# Minibinder mutations against a bacterial CENP-V/GFA domain protein

A tryptophan on a strand, with a tyrosine and an aspartate nearby, is the landmark of this site on a bacterial CENP-V/GFA domain-containing protein. The binder is a helical miniprotein of 78 residues. All structures and binding outcomes here come from computation, not from measurement.

Target sequence: MTIDTTGKYWVGTHPLDIKAYLRAYVEGMPISAFRLAQCSCSSVDFRVEADADEGCVRRSCARCSTAHFVCDSEEYSAEAELKPWRCKCRSDQANIGVGFSLHDSGDVRWLYVGLRCRKCGTLGCIADWQVKYAPSGHLQDAV

Starting binder: QNFFNDISDEEEERFIRRFLEYSAEHGDEGFDDFYQFQVAYYGYSRANNLFRWLYHQGILSEAQKERWIELYYQRERR

The two are predicted to dock like this:
């Protein structure tokens, strides 16, 4: 698992490279937990829609089409204007990983939704948002 | 289009030039106002991705880095 950092966008060869990317991407707030999104059908490949300003991300499994709002996204979906994500290489499929900054209590302080393009491996963060309520540790199981 | 910013390479380049011009003329003074103008112009997500890029490229001064981090994490999700 190796990230190529020589270009404007970093490139990973493995879905778990999203974790290392997010740790480098985020400054001033440490990521202490990470979860790779996996569909109930075991696929790790998704089409993605997001509204980064509202903090809302929806994944649709590329294998079985099952849709899922990432973490607490559904609570904000009524105001969100979701836009489909597409890579510069024009692929619309990605791996998804979520990095969490946690309070000492284990509640989520901040979360970061990272992608790795399935075709070209380009890494990036599509959305991130604060979680102000508690309890919120269960969001780590809702990726 | 764009993977994470939805901003063209041309617009990104113009932003960088505006920042460098601001910084050359004012140093760190008025950084909050400069930041807020970019947020108003680009929206919260796009503007902060541009500042994060400046951060990682080493273009922000130490004072600007610290202030940007404070401004970024002050945002409430409604």
């Amino acid at each position: 698992m190796t990230i190529d950092t020589t270009g404007k966008y970093w490139v990973g060869t493995h879905p778990l490279d999203i974790k290392a990317y997010l740790r480098a991407y985020v400054e001033g707030m440490p990521i202490s937990a990470f979860r790779l999104a996996q569909c109930s059908c075991s696929s790790v490949d998704f089409r993605v829609e997001a509204d980064a300003d509202e903090g809302c991300v929806r994944r649709s499994c590329a294998r079985c089409s099952t849709a899922h709002f990432v973490c607490d996204s559904e609570e904000y979906s009524a105001e969100a204007e979701l836009k489909p994500w597409r890579c510069k290489c024009r692929s619309d499929q990605a791996n998804i990983g979520v990095g969490f900054s946690l309070h000492d209590s284990g509640d989520v302080r901040w979360l970061y939704v990272g992608l790795r393009c399935r075709k070209c491996g380009t890494l990036g963060c599509i959305a991130d948002w604060q979680v102000k309520y508690a309890p919120s540790g269960h969001l780590q199981d809702a990726v | 289009q764009n993977f994470f910013n939805d901003i063209s390479d041309e617009e990104e380049e113009r932003f960088i030039r505006r920042f460098l011009e601001y910084s050359a003329e004012h140093g760190d003074e008025g950084f909050d106002d400069f930041y807020q103008f970019q947020v108003a112009y680009y929206g919260y997500s796009r503007a902060n991705n541009l500042f994060r890029w400046l951060y990682h490229q080493g273009i922000l001064s130490e004072a600007q880095k610290e202030r940007w981090i404070e401004l970024y994490y002050q945002r409430e999700r409604r």

Each round mutates the running best, initially the starting binder, and is compared with it.

## Round 1: D6->E

With D6->E, predicted engagement of the target persists unchanged. D6, in the binder's N-terminal loop, only grazes target K83, and the longer glutamate finds no lasting partner. There is apparently little to lose here, and the starting binder stays.

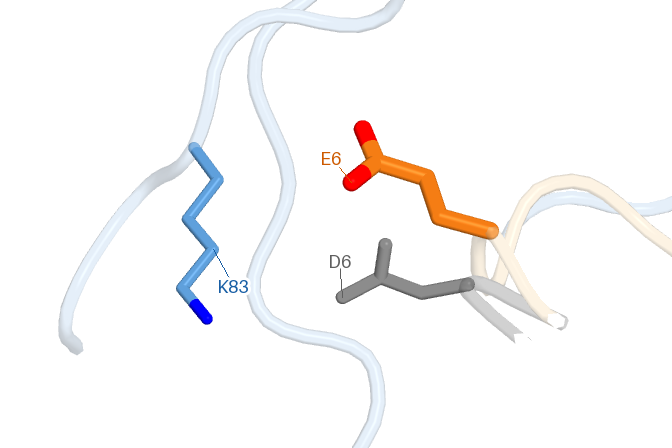
D6->E near target K83, with the old side chain gray, the new one orange and target residues blue. Dashes in these pictures mark polar contacts in a single prediction; a bond that most other predictions lack is treated as absent in the text.

## Round 2: N49->Q

The N49->Q variant's modelled grip is no tighter or looser than before. On binder helix 3, the longer amide trades a glancing contact with target Y25 for one with target C125. Binder R52 gains a hydrogen bond to the target's Y25 backbone, without evident benefit. The mutation is not kept.

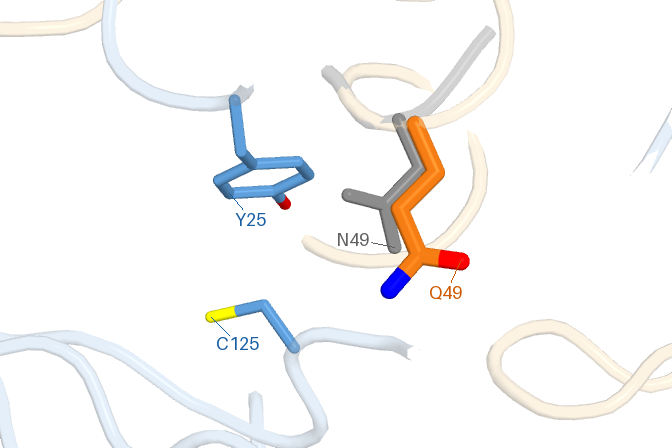
N49->Q with target Y25 and C125.

## Round 3: R77->I and R78->Y

Together, R77->I and R78->Y severely compromise predicted affinity. In the binder's C-terminal tail, R77 hydrogen-bonds to the backbone of target E54 and G55, forms a salt bridge with D72 and lies against Y76 and W129. Binder R78 pairs with target E54.

The variant cannot be placed reliably on the target and is dropped. Removing both positive charges beside an acidic patch is a plausible cause, though neither mutation can be singled out.

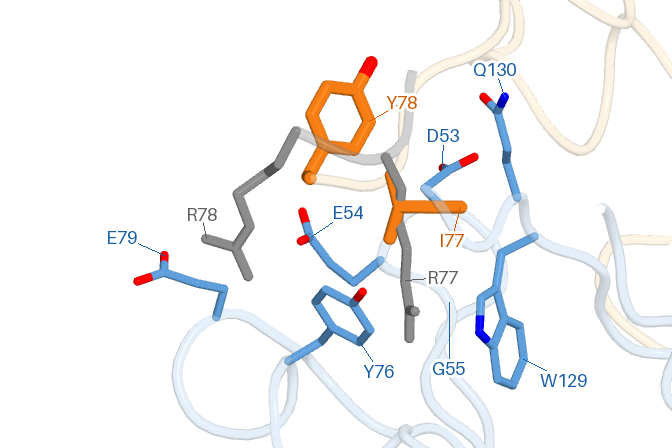
R77->I and R78->Y with target D53, E54, G55, Y76, E79, W129 and Q130.

## Round 4: R77->K

With R77->K, the computed association seems to hold. Lysine still rests against target W129 but gives up arginine's hydrogen bonds, salt bridge and contact with target Y76. This suggests that a long, positive side chain suffices even without that network. The running best keeps R77.

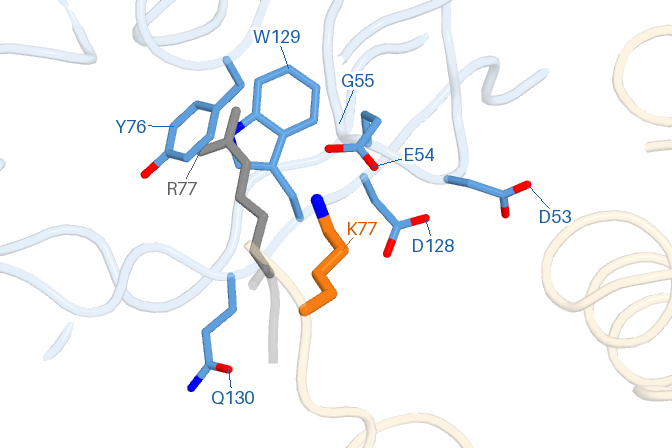
R77->K with target D53, E54, G55, Y76, D128, W129 and Q130.

## Round 5: N2->P

The N2->P variant is expected to bind more strongly than the running best. N2 has no stable partner, whereas proline sits against target Y9 and its backbone hydrogen-bonds to target Y21. Farther away, binder R52 and W68 gain contacts with target E27, including a salt bridge from R52. Proline's rigid ring may help settle the N-terminal loop. This becomes the running best.

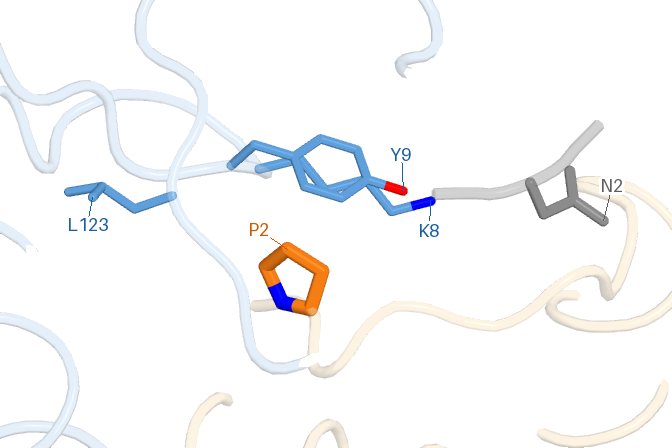
N2->P with target K8, Y9 and L123, the old binder overlaid on the new pose.

## Round 6: F3->L

Predicted engagement wanes with F3->L. In the running best, this loop phenylalanine lies against target Y112 and C125. Leucine meets target W85 and G124 instead, and binder F4 loses its packing against target C125. The smaller side chain probably seats the loop less well, so F3 stays.

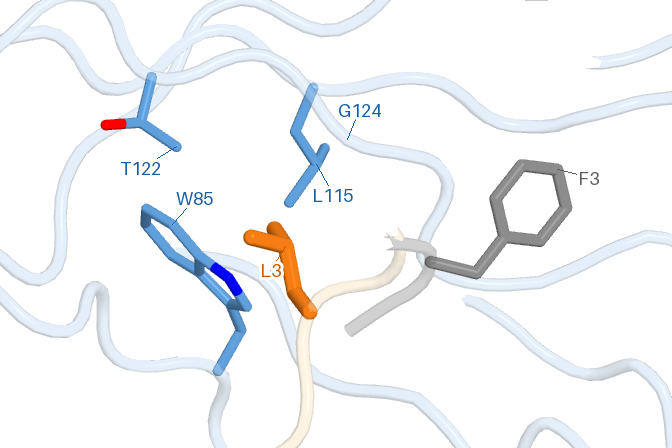
F3->L with target W85, L115, T122 and G124, the old binder overlaid on the new pose.

## Round 7: R52->K and R77->N

With R52->K and R77->N, the modelled grip is looser than before. On binder helix 3, lysine keeps arginine's contact with target Y25 but loses the packing and salt bridge with E27. In the tail, the short, neutral asparagine only skims target D53, E54, G55 and D128, and binder R78 loses its salt bridge to target E54. Either mutation could be responsible, and neither is kept.

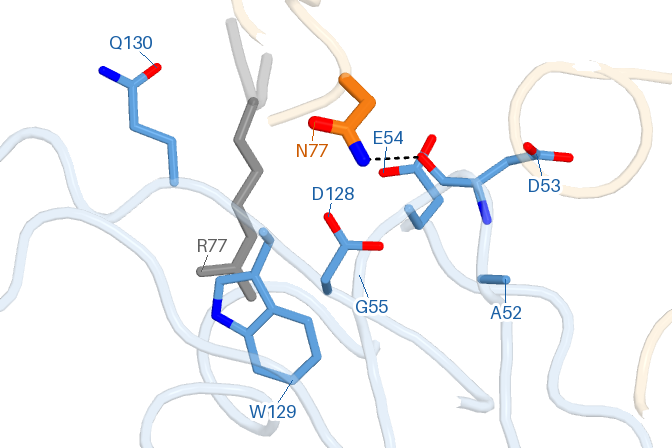
R77->N with target A52, D53, E54, G55, D128, W129 and Q130.

## Round 8: F4->L and H56->Q

The pair F4->L and H56->Q probably compromises predicted affinity. Binder F4 nestles among target W85, L115, G124, C125 and I126, with a backbone hydrogen bond to C125; leucine retains only I126. H56, on binder helix 3, rests against and hydrogen-bonds to target Y25 and E27, which glutamine merely brushes. Binder R52 also lets go of target E27. The two mutations' effects cannot be separated here, and both are dropped.

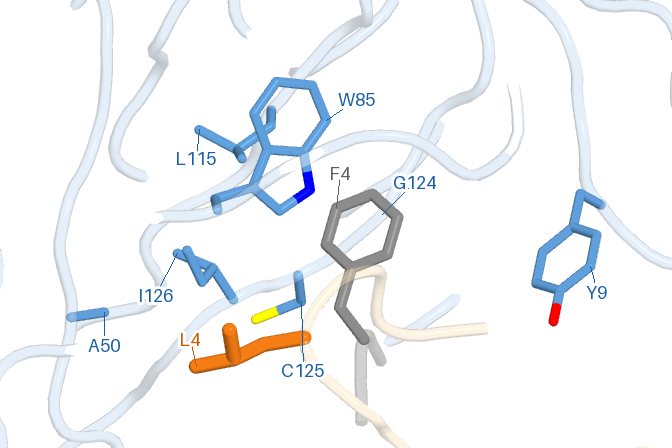
F4->L with target Y9, A50, W85, L115, G124, C125 and I126.

## Round 9: R52->E

With R52->E, the computed association deteriorates sharply. Glutamate still lies against target Y25, but the salt bridge to target E27 disappears, as does binder H56's hydrogen bond to that residue. Putting a negative charge beside E27 likely turns attraction into repulsion. R52 stays.

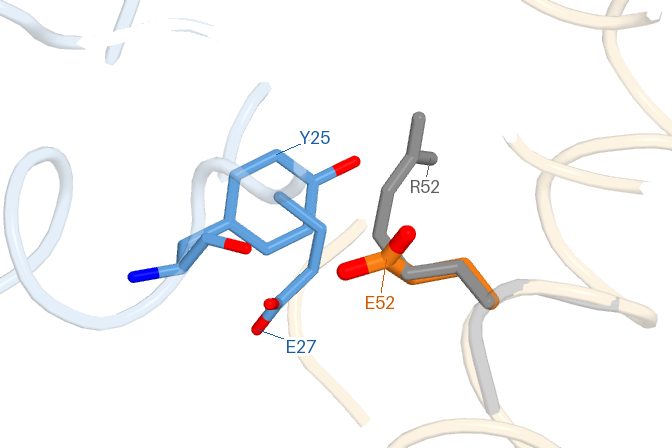
R52->E with target Y25 and E27.

## Round 10: H56->Q

Alone, H56->Q is expected to give weaker binding than the running best. Histidine's hydrogen bonds to target E27 and the Y25 backbone give way to a faint contact with Y25. Binder R52 also stops packing against target E27. A flexible amide seems a poor substitute for a ring that both packs and hydrogen-bonds, and this mutation could account for round 8. H56 stays.

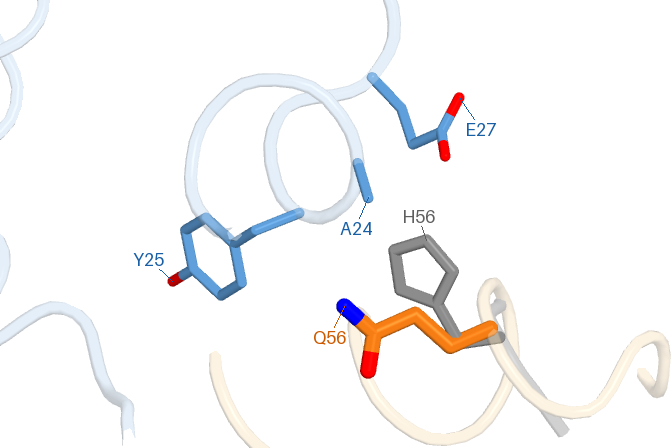
H56->Q with target A24, Y25 and E27.

## Round 11: F4->Y

Predicted engagement falls with F4->Y. Tyrosine leaves the patch around target W85, L115 and I126, loses the backbone hydrogen bond to C125, and rests against target Y9 instead. Its hydroxyl is presumably hard to accommodate on that largely nonpolar surface. The mutation is discarded.

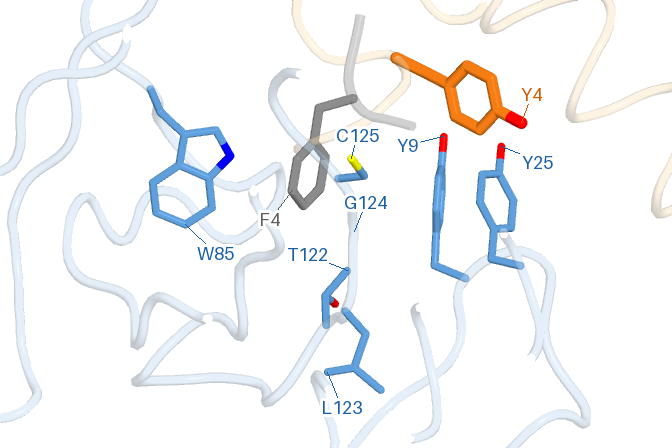
F4->Y with target Y9, Y25, W85, T122, L123, G124 and C125.

## Round 12: D9->L

The D9->L variant's modelled grip is looser than before. D9, on binder helix 1, forms salt bridges with target K8 and K88, while leucine makes only marginal contact with K8. An uncharged side chain cannot pair with these lysines, which likely explains the loss. D9 stays.

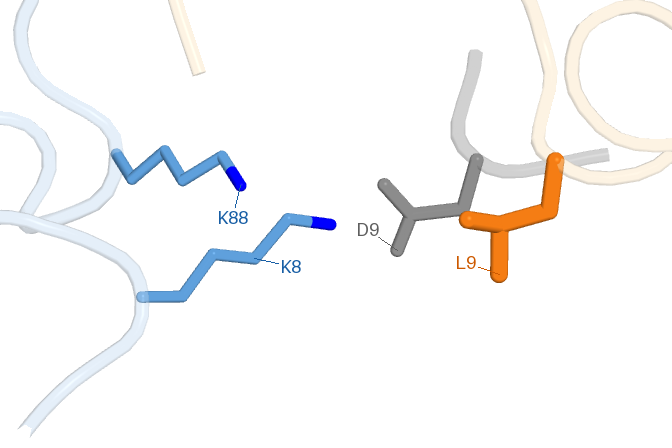
D9->L with target K8 and K88.

## Round 13: F3->K

The F3->K mutation compromises predicted affinity. Lysine abandons phenylalanine's contacts with target Y112 and C125 and hardly reaches target Y9. Binder R52 also loses its hold on target E27. Taken with the leucine result, this suggests that position 3 favors a large nonpolar ring, and F3 is retained.

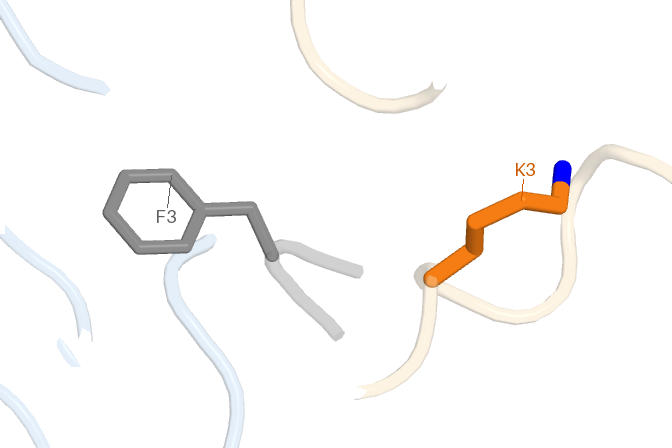
F3->K, with the old binder overlaid on the new pose and no target residue near enough to draw.

## Round 14: Y44->W and Y72->R

With Y44->W and Y72->R, the computed association seems to improve. On binder helix 3, Y44 only grazes target D53. The larger tryptophan lies against target W110 and D128, and its backbone hydrogen-bonds to D53. On binder helix 4, arginine replaces tyrosine's hydrogen bond to target D128 with salt bridges to both D128 and E27.

Added aromatic surface and complementary charge could each help, but their shares are unknown. Both mutations enter the running best.

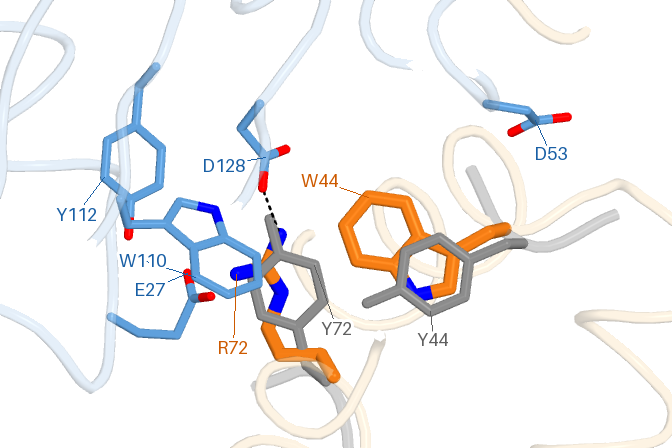
Y44->W and Y72->R with target E27, D53, W110, Y112 and D128.

## Round 15: R75->I

The R75->I variant is expected to bind more weakly than the running best. R75, in the binder's tail, hydrogen-bonds to the backbone of target D53, whereas isoleucine has no side-chain donor and makes no lasting contact. Binder R77 finds other backbone partners and loses its salt bridge to target D72. R75 may help position the tail, and it is retained.

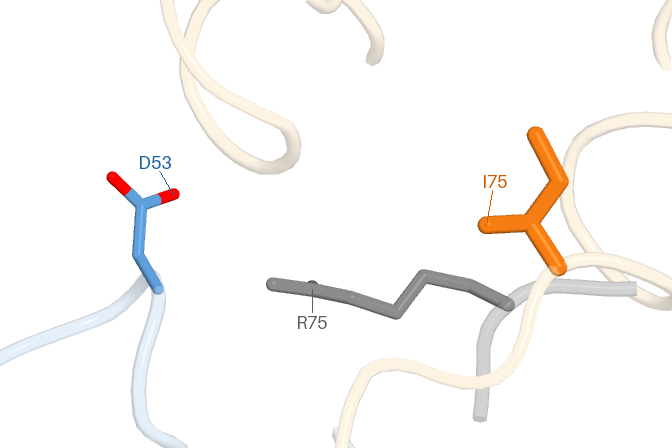
R75->I with target D53.

## Round 16: F4->L

With F4->L alone, predicted engagement persists unchanged. Since round 14, binder F4 lies against target A50, K83 and I126; leucine settles against target W85 instead. Another nonpolar side chain thus appears tolerable, although the background differs from that of round 8. The running best keeps F4.

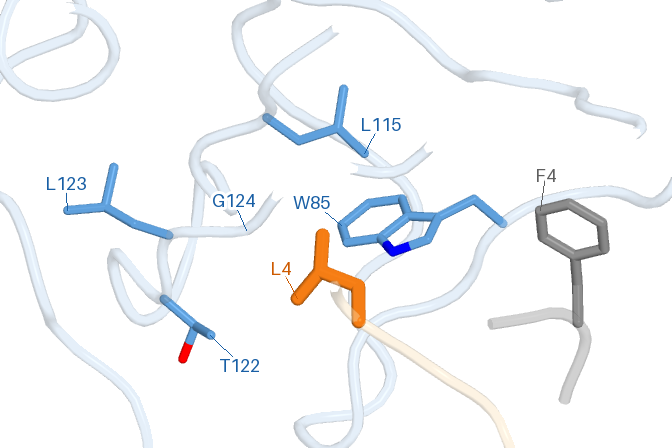
F4->L with target W85, L115, T122, L123 and G124, the old binder overlaid on the new pose.

## Round 17: S45->A

The S45->A variant's modelled grip is tighter than before. On binder helix 3, both residues sit against target A52 and hydrogen-bond through their backbone to target D53, so local contacts do not explain the gain. Alanine may help by favoring the helix or removing an unneeded hydroxyl. Elsewhere, binder F3 gains contacts with target Y9 and K88, and binder F4 with target L115. This becomes the running best.

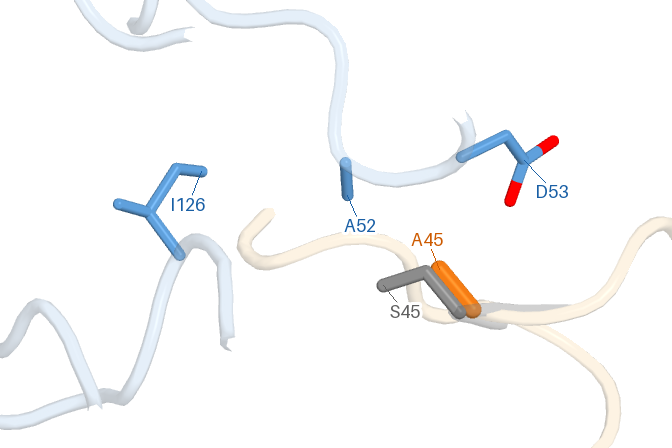
S45->A with target A52, D53 and I126.

## Round 18: Y73->K

The Y73->K mutation severely compromises predicted affinity. Y73, on binder helix 4, fits against target M29 and W110 and hydrogen-bonds to Y112 and the E27 backbone. Lysine keeps only M29, the binder shifts on the target, and binder F3 loses its contacts with target Y9, K88 and T122. The ring and hydroxyl probably act together as an anchor, and Y73 stays.

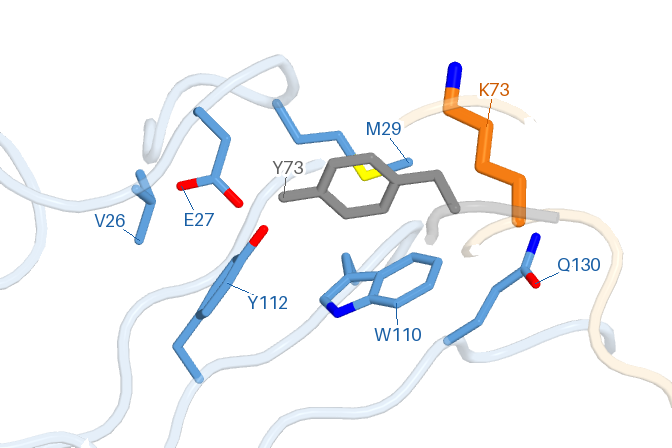
Y73->K with target V26, E27, M29, W110, Y112 and Q130.

## The final design

The overall best is the round 17 design, carrying N2->P, Y44->W, S45->A and Y72->R. It is predicted to bind far better than the starting binder, with a confidently modelled interface.

Final sequence: QPFFNDISDEEEERFIRRFLEYSAEHGDEGFDDFYQFQVAYYGWARANNLFRWLYHQGILSEAQKERWIELRYQRERR

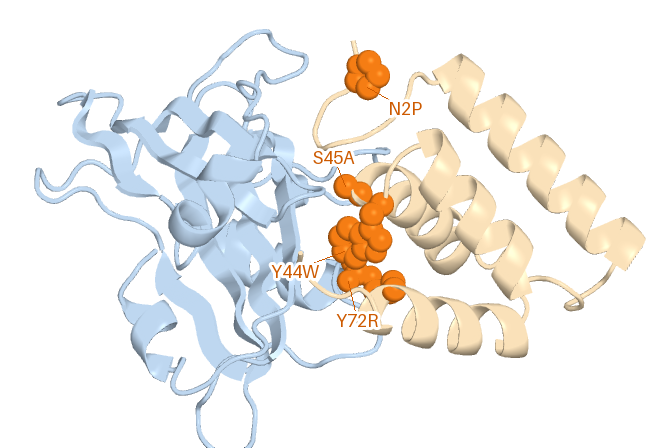
The final complex, with the target pale blue, the binder pale orange and side chains that differ from the start as orange spheres.

## What this target wants from a binder

Around target W110, the predictions favor aromatic packing with polar support. Binder Y73 supplies both. Binder W44 and R72, favored as a pair, add contact with target W110 and a salt bridge to target D128. Alanine is preferred to serine at binder position 45, against target A52.

Near target Y25 and E27, they favor arginine at binder position 52 and histidine at 56, although H56 is not among the final model's contacts. Beside the target's acidic D53, E54 and D72, they favor a positive binder tail, with arginine at 75 and arginine or lysine at 77.

At the binder's other end, they favor proline at 2, phenylalanine at 3, and phenylalanine or possibly leucine at 4, facing the patch around target W85, L115 and I126. Binder D9 supplies a negative charge for target K8.

The predictions argue most strongly against glutamate at binder position 52, lysine at 73, and replacing both R77 and R78 with hydrophobic residues. They also disfavor leucine or lysine at 3, tyrosine at 4, leucine at 9, glutamine at 56 and isoleucine at 75.